# Reading a Binding Site: An Antibody Against a Kazal-like Domain

How does an antibody grip a small, loop-rich surface where oily and charged patches sit side by side? The target is a Kazal-like domain-containing protein from the sea anemone *Nematostella vectensis*, possibly only one domain of it. Its site offers I3, V24, V35, P37, P41 and F43 as nonpolar footholds, with the charged residues K26, K47, E62 and E74 among them. A binder must cover the first group without mishandling the second.

Every structure and outcome here is computed; nobody has made these binders or tested them, so all effects on binding are predictions.

The binder is an antibody Fv, with chains VH and VL, each numbered sequentially from its first residue. Each mutant is compared with the incumbent, the best design so far, which at first is the starting design.

Target sequence: MPITDSSSNSPCATKVCTSPPHSVCKPVGGVPKCVCPSSCPSFRAVKCGSDGVLYDNQCKMEQAACVKNMTITETPRKSCTG

Starting design: VH: EVQLVQSGAEVKKPGSSVKVSCKASGGTYRSYSLNWVRQAPGQGLEWMGGIILTEGTTNYAQKFQGRVTITADESTSTAYMELSSLRSEDTAVYFCARELDTPKEFDYIWGQGTMVTVSS VL: QSVLTQPPSASGTPGLRVTISCSGSSSNFGNYYINWYQHLPGTAPKLLIHSNDDRPSGVPDRFSGSKSGTSASLAISGLQSEDEADYYCAAGYYPIGYTVFGGGTKLTVL

This is the structural model for those sequences.
């Protein structure tokens, strides 16, 4: 899905996804749908989420926020209970 | 250790086509896409298009839609970008680039660039 | 139009800090990750920052990135003469691999 494509033929051309968090528009059967990230990179850049969970990287944290339909923001690492 | 090696410089006439290759060698890593970016003299970097390696899906910048074709051959670890109906403003250095993703590191690695000169 | 906007130039003094901004107007910008590239003409670009604020190994820690809303920033502390280069922000999303580049900022070290 193009980042800056405003052409009129895409079902997602005008769709703005606000829920779940971090969702993006994808055509599913020709219909615009807000979908969560399906994969994330494997590198480790650990983030502590406001839900108290350590995530391997920011993509993993945002994927979790999207799937759970909740806001998760980065907090100091001390805040995570392991 | 991981390298992207592009095909050599080309001189082309207006109206013709050019096909640039980009071969990956070395290492074990994950990569999601391969993208082509050019820089014309005195200009910034301009994304032309890319291919999602697992799906084969291509995306092209609107400016190049209809003139650019990107393909990948997994058996040779080689991607190609073909640009048709060349004009003098297509004179540029063309780069390929892709992700290098391992648990220990992430990088976005670039080929050395291919100079394409379009002149009559 | 739907282009990442960067100042065309910036300057800084050796040893001090400089920031380079990158702003987008796309409604989807907030969902995308911002990379920063250093580009010396005649060479391939080099990744400085990926995923908004992550630094690959081998990049000095005086380079840092941030993103808030539809704006992103590259900061270079302890500025050195070797930092004189063109700097580009770019937006993408996994696994799309699609990249939109800013117009670039020419950094001069005085």
């Amino acid at each position: 899905m193009p980042i800056t494509d405003s052409s009129s033929n895409s079902p997602c051309a005008t769709k703005v996804c606000t829920s779940p968090p971090h969702s993006v528009c994808k055509p599913v059967g020709g219909v615009p749908k807000c979908v969560c990230p399906s994969s994330c990179p494997s590198f480790r850049a650990v983030k502590c989420g406001s839900d108290g969970v350590l995530y391997d990287n920011q993509c993993k944290m945002e994927q979790a926020a999207c799937v759970k339909n909740m806001t998760i923001t980065e907090t100091p690492r001390k805040s995570c209970t392991g | 250790e991981v390298q992207l090696v592009q095909s050599g410089a080309e001189v082309k006439k207006p109206g013709s086509s050019v096909k640039v290759s980009c071969k990956a060698s070395g290492g074990t890593y994950r990569s999601y896409s391969l993208n082509w970016v050019r820089q014309a003299p005195g200009q910034g970097l301009e994304w032309m298009g890319g291919i999602i390696l697992t799906e084969g899906t291509t995306n092209y910048a609107q400016k190049f839609q209809g003139r650019v074709t990107i393909t990948a051959d997994e058996s040779t670890s080689t991607a190609y970008m073909e640009l048709s109906s060349l004009r003098s403003e297509d004179t540029a250095v063309y780069f390929c680039a892709r992700e290098l993703d391992t648990p220990k590191e992430f990088d976005y690695i670039w080929g050395q660039g291919t100079m394409v000169t379009v002149s009559s | 139009q739907s282009v990442l906007t960067q100042p065309p130039s910036a300057s800084g003094t050796p040893g001090l800090r400089v920031t380079i901004s990158c702003s987008g107007s796309s409604s989807n910008f907030g969902n995308y990750y911002i990379n920063w590239y250093q580009h010396l003409p005649g060479t391939a670009p080099k990744l400085l920052i990926h995923s908004n604020d992550d630094r690959p190994s081998g990049v000095p820690d005086r380079f840092s990135g941030s993103k808030s809303g539809t704006s992103a920033s590259l900061a270079i502390s302890g500025l050195q003469s070797e930092d004189e280069a063109d700097y580009y922000c770019a937006a993408g999303y996994y696994p799309i691999g699609y990249t939109v580049f800013g117009g670039g900022t020419k950094l001069t070290v005085l």

## 1. VL S27W/Y32I

In CDR-L1, S27 has only slight contact with the target's V16, while Y32 lies against I3. Is S27W/Y32I likely to make the binder stickier toward the target?

No, it is likely less sticky, and the incumbent stays. The model finds no reliable placement for this mutant, so new contacts cannot be read. Isoleucine lacks the aromatic ring that tyrosine lays on I3, which may contribute, but the two substitutions are not separated.

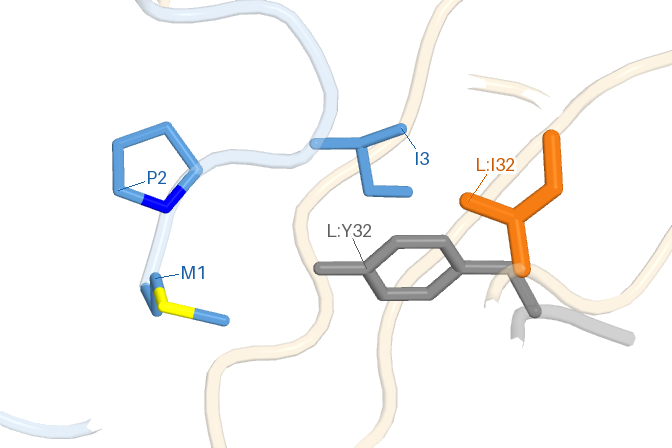
VL Y32I near M1, P2 and I3 of the target, with the old side chain in gray, the new one in orange and the target's residues in blue. Only one of the repeated predictions is pictured each time, with dashes for its possible hydrogen bonds; the description keeps to bonds found in a majority of the models.

## 2. VH K104S with VL N31R

K104, in CDR-H3, has no lasting contact with the target. N31, in CDR-L1, touches H22, and its side chain hydrogen-bonds to the backbone of S23. Would K104S/N31R make the binder better?

Probably, yes; both substitutions are carried forward. The predicted pose shifts. R31 now lies along I3 and its side chain hydrogen-bonds to the backbone of C17, while S104 pairs backbone to backbone with R44. VH D101 loses its contacts with P41 and S42 and its bond to the backbone of F43. Arginine's length may help it reach new partners, though the pair's gain cannot be assigned to either change.

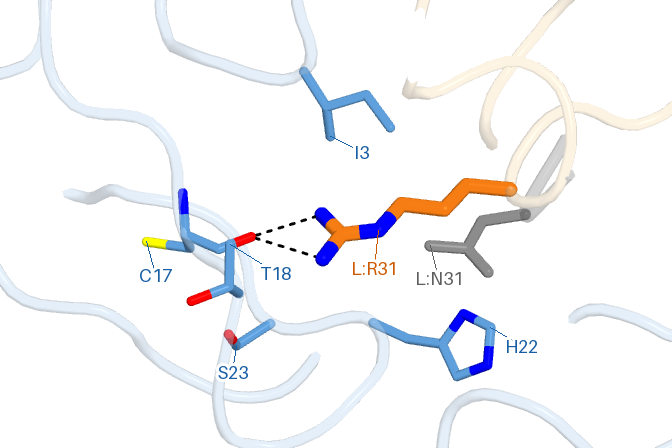
VL N31R near I3, C17, T18, H22 and S23 of the target.

## 3. VH N59L with VL S26L

N59, in CDR-H2, grazes T4, D5 and S6; S26, in CDR-L1, grazes M1. Does N59L/S26L leave the target bound more firmly than the incumbent does?

No, less firmly, by the prediction, and the incumbent stays. L59 does settle against I3, but L26 finds no lasting partner, and VL N28 and R31 both lose I3. VH Y60 exchanges its backbone hydrogen bond to S6 for side-chain contact, and D101 regains P41 and S42. A likely cost is placing an oily leucine where asparagine had polar neighbors.

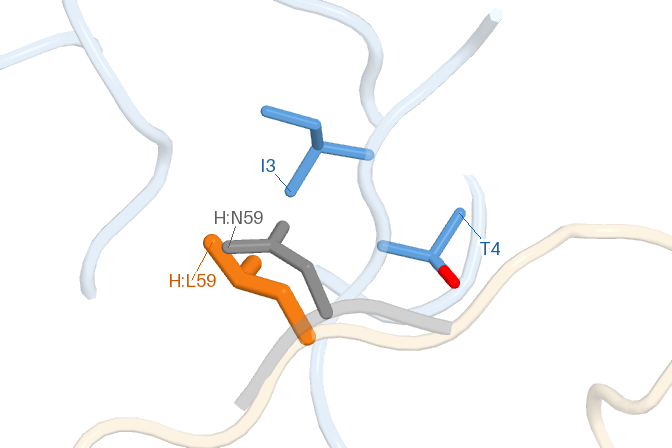
VH N59L near I3 and T4 of the target.

## 4. VH E55F with VL P95L

E55, in CDR-H2, forms a salt bridge with K26 and a hydrogen bond to S39. P95, in CDR-L3, touches V24 and P37. Explain whether the E55F/P95L mutant gains or loses affinity for the target compared with the incumbent.

It gains affinity, according to the model, and both substitutions are kept. The pose shifts again. F55 spreads over V24, K26, V35 and P37, and its backbone hydrogen-bonds to K26. L95 reaches H22, P37, E62 and Q63, with its own backbone bond to E62. The nonpolar cover probably more than repays the lost salt bridge, although the two changes arrive together.

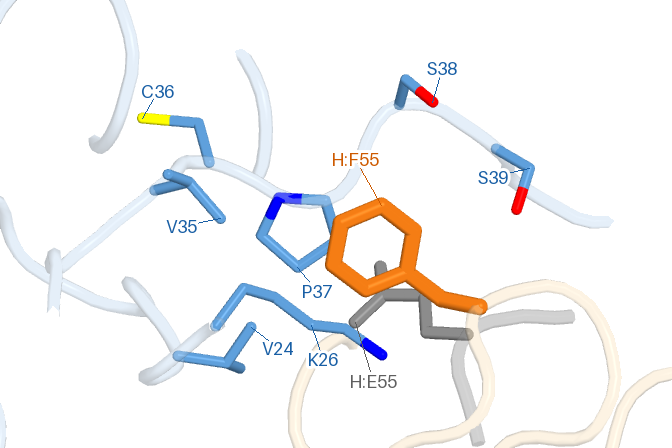
VH E55F near V24, K26, V35, C36, P37, S38 and S39 of the target.

## 5. VH D101T with VL Y93R

D101, in CDR-H3, sits on P41 and hydrogen-bonds to both the backbone and the side chain of S42. Y93, in CDR-L3, rests on M1 and H22. Would the D101T/Y93R mutant be a stronger or a weaker candidate for binding the target?

Weaker, it seems, and by a wide margin in the prediction; the incumbent stays. T101 touches only F43. R93 gains side-chain bonds to the backbones of H22 and S23, but the pose moves, and F55 loses V24 and its backbone bond to K26. Threonine is shorter than aspartate and uncharged, which may explain the lost hold on S42.

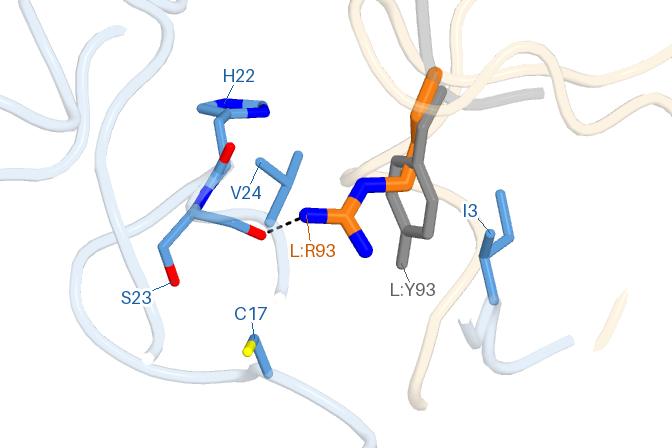
VL Y93R near I3, C17, H22, S23 and V24 of the target.

## 6. VL H50V/S51H

H50, a framework residue beside CDR-L2, lies against F43. Its neighbor S51 hydrogen-bonds to K47 through its backbone. Does H50V/S51H weaken the interaction between the binder and the target?

Yes, it is predicted to weaken the interaction greatly, so the incumbent stays. No trustworthy placement emerges, leaving no new contacts to interpret. One possible reason is that valine lacks the aromatic ring histidine offers F43, but S51H changes at the same time.

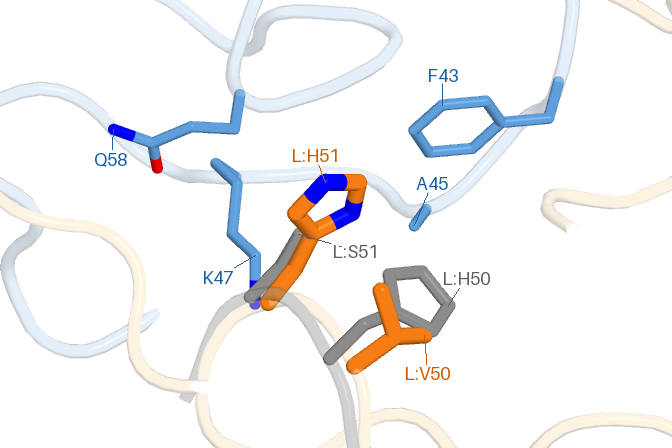
VL H50V/S51H near F43, A45, K47 and Q58 of the target.

## 7. VH S104L with VL S51R

S104, the serine gained earlier in CDR-H3, only brushes S42, F43 and R44. S51 still offers its backbone to K47. Is S104L/S51R likely to make the binder stickier toward the target?

No, it is likely far less sticky, and the incumbent stays. Again the model cannot place the mutant with confidence. Arginine is much larger than serine, so crowding beside K47 is a plausible cause; the leucine may matter too.

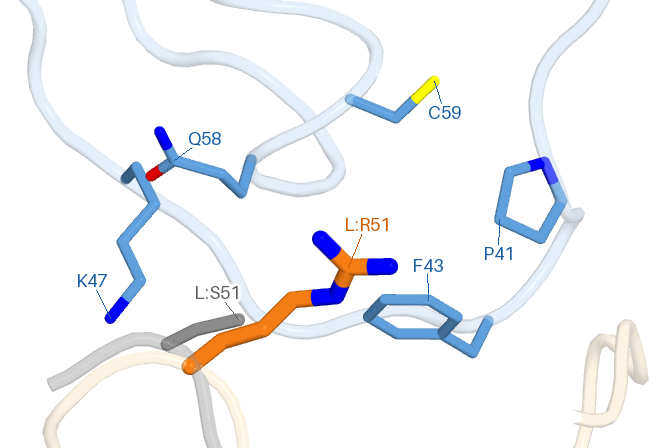
VL S51R near P41, F43, K47, Q58 and C59 of the target.

## 8. VH F55Y/F106I

F55 covers V24, K26, V35 and P37 and makes a backbone hydrogen bond to K26. F106, in CDR-H3, rests on F43. Would F55Y/F106I make the binder better?

Probably not; it looks about the same, and the incumbent stays. Y55 keeps K26 and P37 and adds S38, but loses V24, V35 and the backbone bond. I106 still rests on F43. Tyrosine remains aromatic and isoleucine remains nonpolar, which may be why the predicted balance holds.

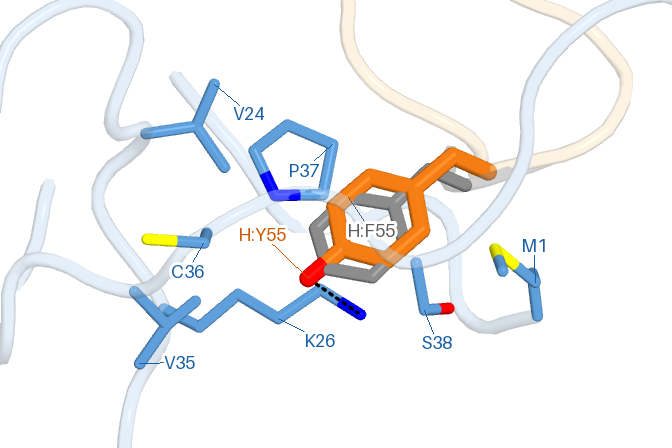
VH F55Y near M1, V24, K26, V35, C36, P37 and S38 of the target.

## 9. VL G30S/S51H

G30, in CDR-L1, lightly meets T73, and S51 holds K47 through its backbone. Does G30S/S51H leave the target bound more firmly than the incumbent does?

No, much less firmly, the model suggests; the incumbent stays. H51 finds F43 but loses the bond to K47, and S30 has no lasting contact. As the pose shifts, R31 leaves T71, Y33 leaves Q58 and N52 loses its hydrogen bond to E74. Histidine's extra bulk at position 51 may disturb this edge, though G30S could share the blame.

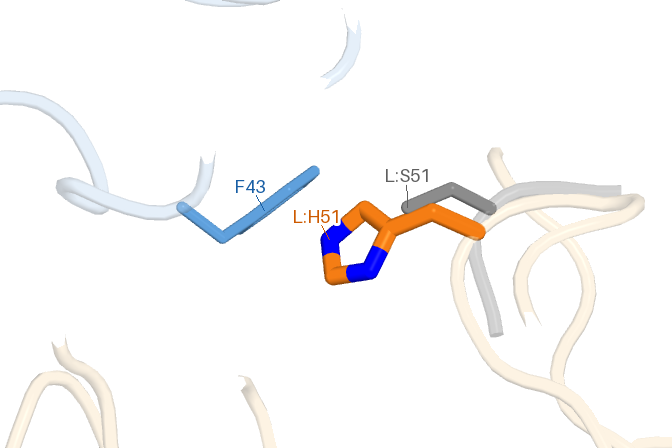
VL S51H near F43 of the target.

## 10. VL Y94F/L95T

Y94, in CDR-L3, touches P41, F43, Q58 and C59, while L95 covers H22, P37, E62 and Q63. Both also hydrogen-bond to E62 through their backbones. Explain whether the Y94F/L95T mutant gains or loses affinity for the target compared with the incumbent.

It loses affinity, and heavily, in the prediction; the incumbent stays. The mutant has no dependable pose. Threonine is smaller and more polar than leucine, so it probably covers P37 less well, but the part played by Y94F remains unknown.

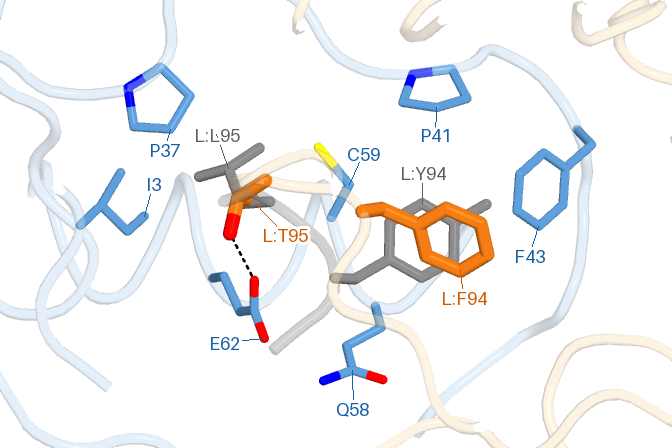
VL Y94F/L95T near I3, P37, P41, F43, Q58, C59 and E62 of the target.

## 11. VH T57I/S104T

T57, in CDR-H2, touches V24; S104 has only its light contact with S42, F43 and R44. Would the T57I/S104T mutant be a stronger or a weaker candidate for binding the target?

Weaker, it seems, by a large predicted margin, so the incumbent stays. Neither new side chain keeps a lasting contact. The pose shifts: D101 gains S42 and F43 contacts, but F55 loses V24 and its backbone bond to K26, and T54 loses S39. Why a nonpolar isoleucine fails to hold V24 is not clear from the contacts.

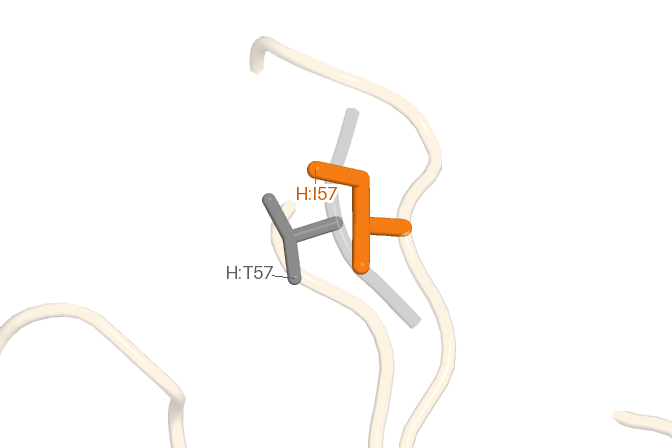
VH T57I, with no target residue close enough to be drawn.

## 12. VH T57N/P103D

T57 touches V24, and P103, in CDR-H3, brushes S42. Does T57N/P103D weaken the interaction between the binder and the target?

Yes, it is predicted to weaken the interaction severely, and the incumbent stays. With no confident placement, the contacts cannot explain the result. Asparagine is more polar than threonine, yet the oilier isoleucine also fared badly here, so polarity alone is not a sufficient account.

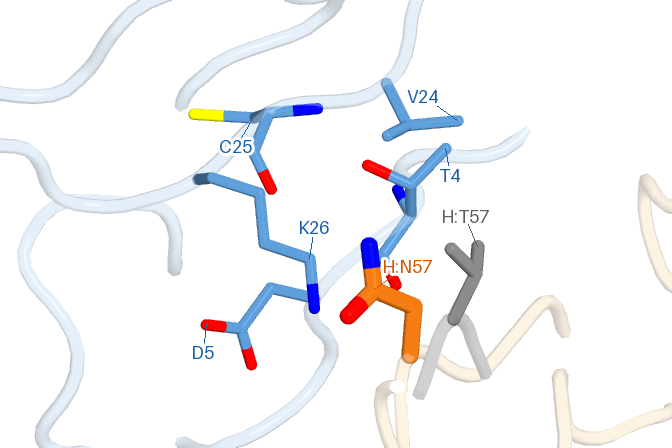
VH T57N near T4, D5, V24, C25 and K26 of the target.

## 13. VH Y32L with VL I96Y

Y32, in CDR-H1, lies on C40 and P41. I96, in CDR-L3, sits against H22 and V24. Is Y32L/I96Y likely to make the binder stickier toward the target?

No, it is likely far less sticky; the incumbent stays. The model gives no reliable pose for the mutant. Tyrosine is bulkier than isoleucine and may not fit beside H22 and V24, but losing the ring at VH 32 could matter as much.

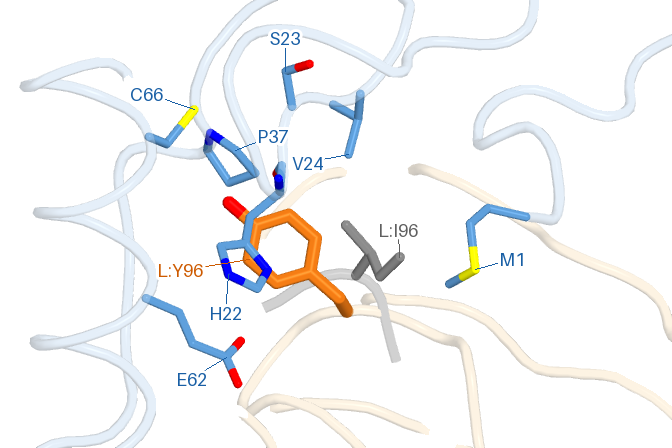
VL I96Y near M1, H22, S23, V24, P37, E62 and C66 of the target.

## 14. VL D54N/Y93A

D54, in CDR-L2, touches A45 and forms a salt bridge with K47. Y93 rests on M1 and H22. Would D54N/Y93A make the binder better?

Probably, yes; both substitutions join the incumbent. N54 keeps A45 but gives up the salt bridge, and A93 retains only slight contact, with E62. Elsewhere, VH T57 adds K26 and T58 gains a hydrogen bond to D5, while VL R31 loses T71 and Y98 loses P2. These contacts do not plainly explain the predicted gain.

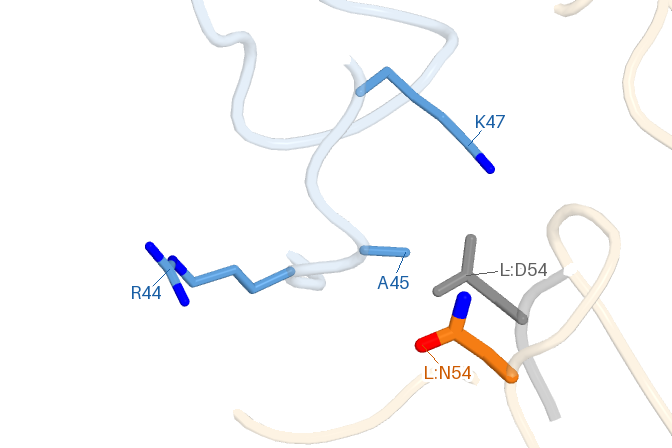
VL D54N near R44, A45 and K47 of the target.

## 15. VH T58S/T102Y

T58, in CDR-H2, hydrogen-bonds to D5. T102, in CDR-H3, bonds to S42 through its backbone. Does T58S/T102Y leave the target bound more firmly than the incumbent does?

No, about as firmly, by the prediction, and the incumbent stays. S58 loses the bond and merely brushes T4, D5 and S6. Y102 keeps its backbone bond to S42, an interaction that depends little on which side chain is present.

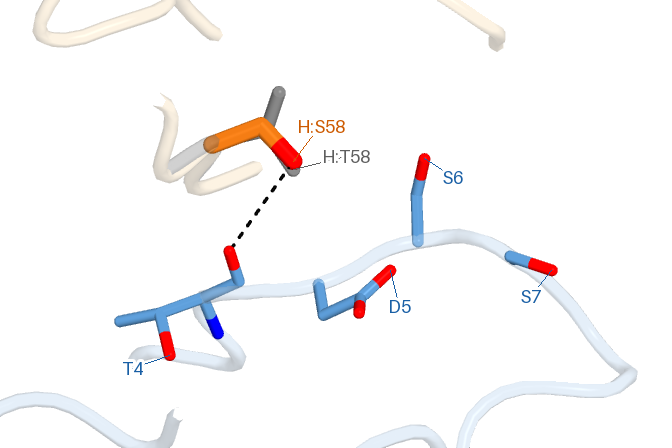
VH T58S near T4, D5, S6 and S7 of the target.

## What this target wants from a binder

The overall best is the mutant from trial 14, predicted to bind far better than the starting design. It carries VH E55F and K104S with VL N31R, D54N, Y93A and P95L.

Final design: VH: EVQLVQSGAEVKKPGSSVKVSCKASGGTYRSYSLNWVRQAPGQGLEWMGGIILTFGTTNYAQKFQGRVTITADESTSTAYMELSSLRSEDTAVYFCARELDTPSEFDYIWGQGTMVTVSS VL: QSVLTQPPSASGTPGLRVTISCSGSSSNFGRYYINWYQHLPGTAPKLLIHSNDNRPSGVPDRFSGSKSGTSASLAISGLQSEDEADYYCAAGAYLIGYTVFGGGTKLTVL

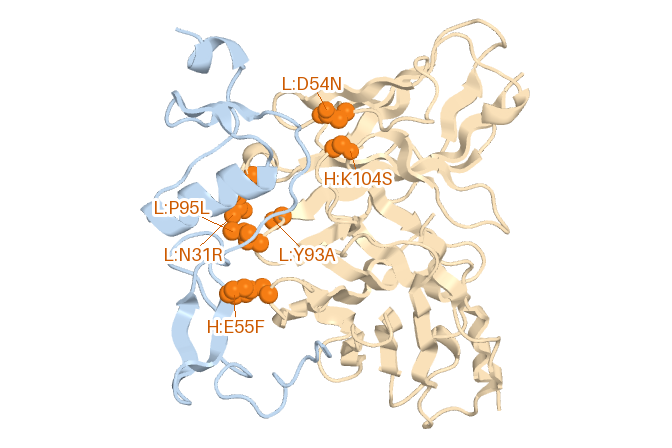
The whole final complex, with the target in pale blue, the binder in pale orange and the side chains that differ from the start as orange spheres.

The predictions favor nonpolar cover over the V24, V35 and P37 region. An aromatic residue suits VH 55, where phenylalanine arrives with a gain and tyrosine holds level. Leucine suits VL 95, where threonine coincides with a large loss. At VH 106, phenylalanine or isoleucine can rest on F43.

Around P41 and S42, the favored residues are tyrosine at VH 32 and aspartate at VH 101, which can hydrogen-bond to S42. Replacing either coincides with a large predicted loss, though always alongside another change.

On VL, the small serine at 51 is worth keeping: histidine and arginine there appear only in mutants that fall far behind. Keeping H50 against F43, Y94 across P41 and F43, and I96 beside H22 and V24 is also prudent, on the evidence of one paired trial each. Arginine at 31 belongs to an improving pair, as do asparagine at 54 and alanine at 93, so their separate worth is unsettled.

What to avoid is bulk at VL 51, and replacing VH T57, where both isoleucine and asparagine accompany large losses. A salt bridge is not sacred here: those made by VH E55 and VL D54 both disappear in mutants predicted to improve. Nor does one new contact guarantee progress, since VH L59 and VL R93 each gain partners while the whole interface is predicted to weaken.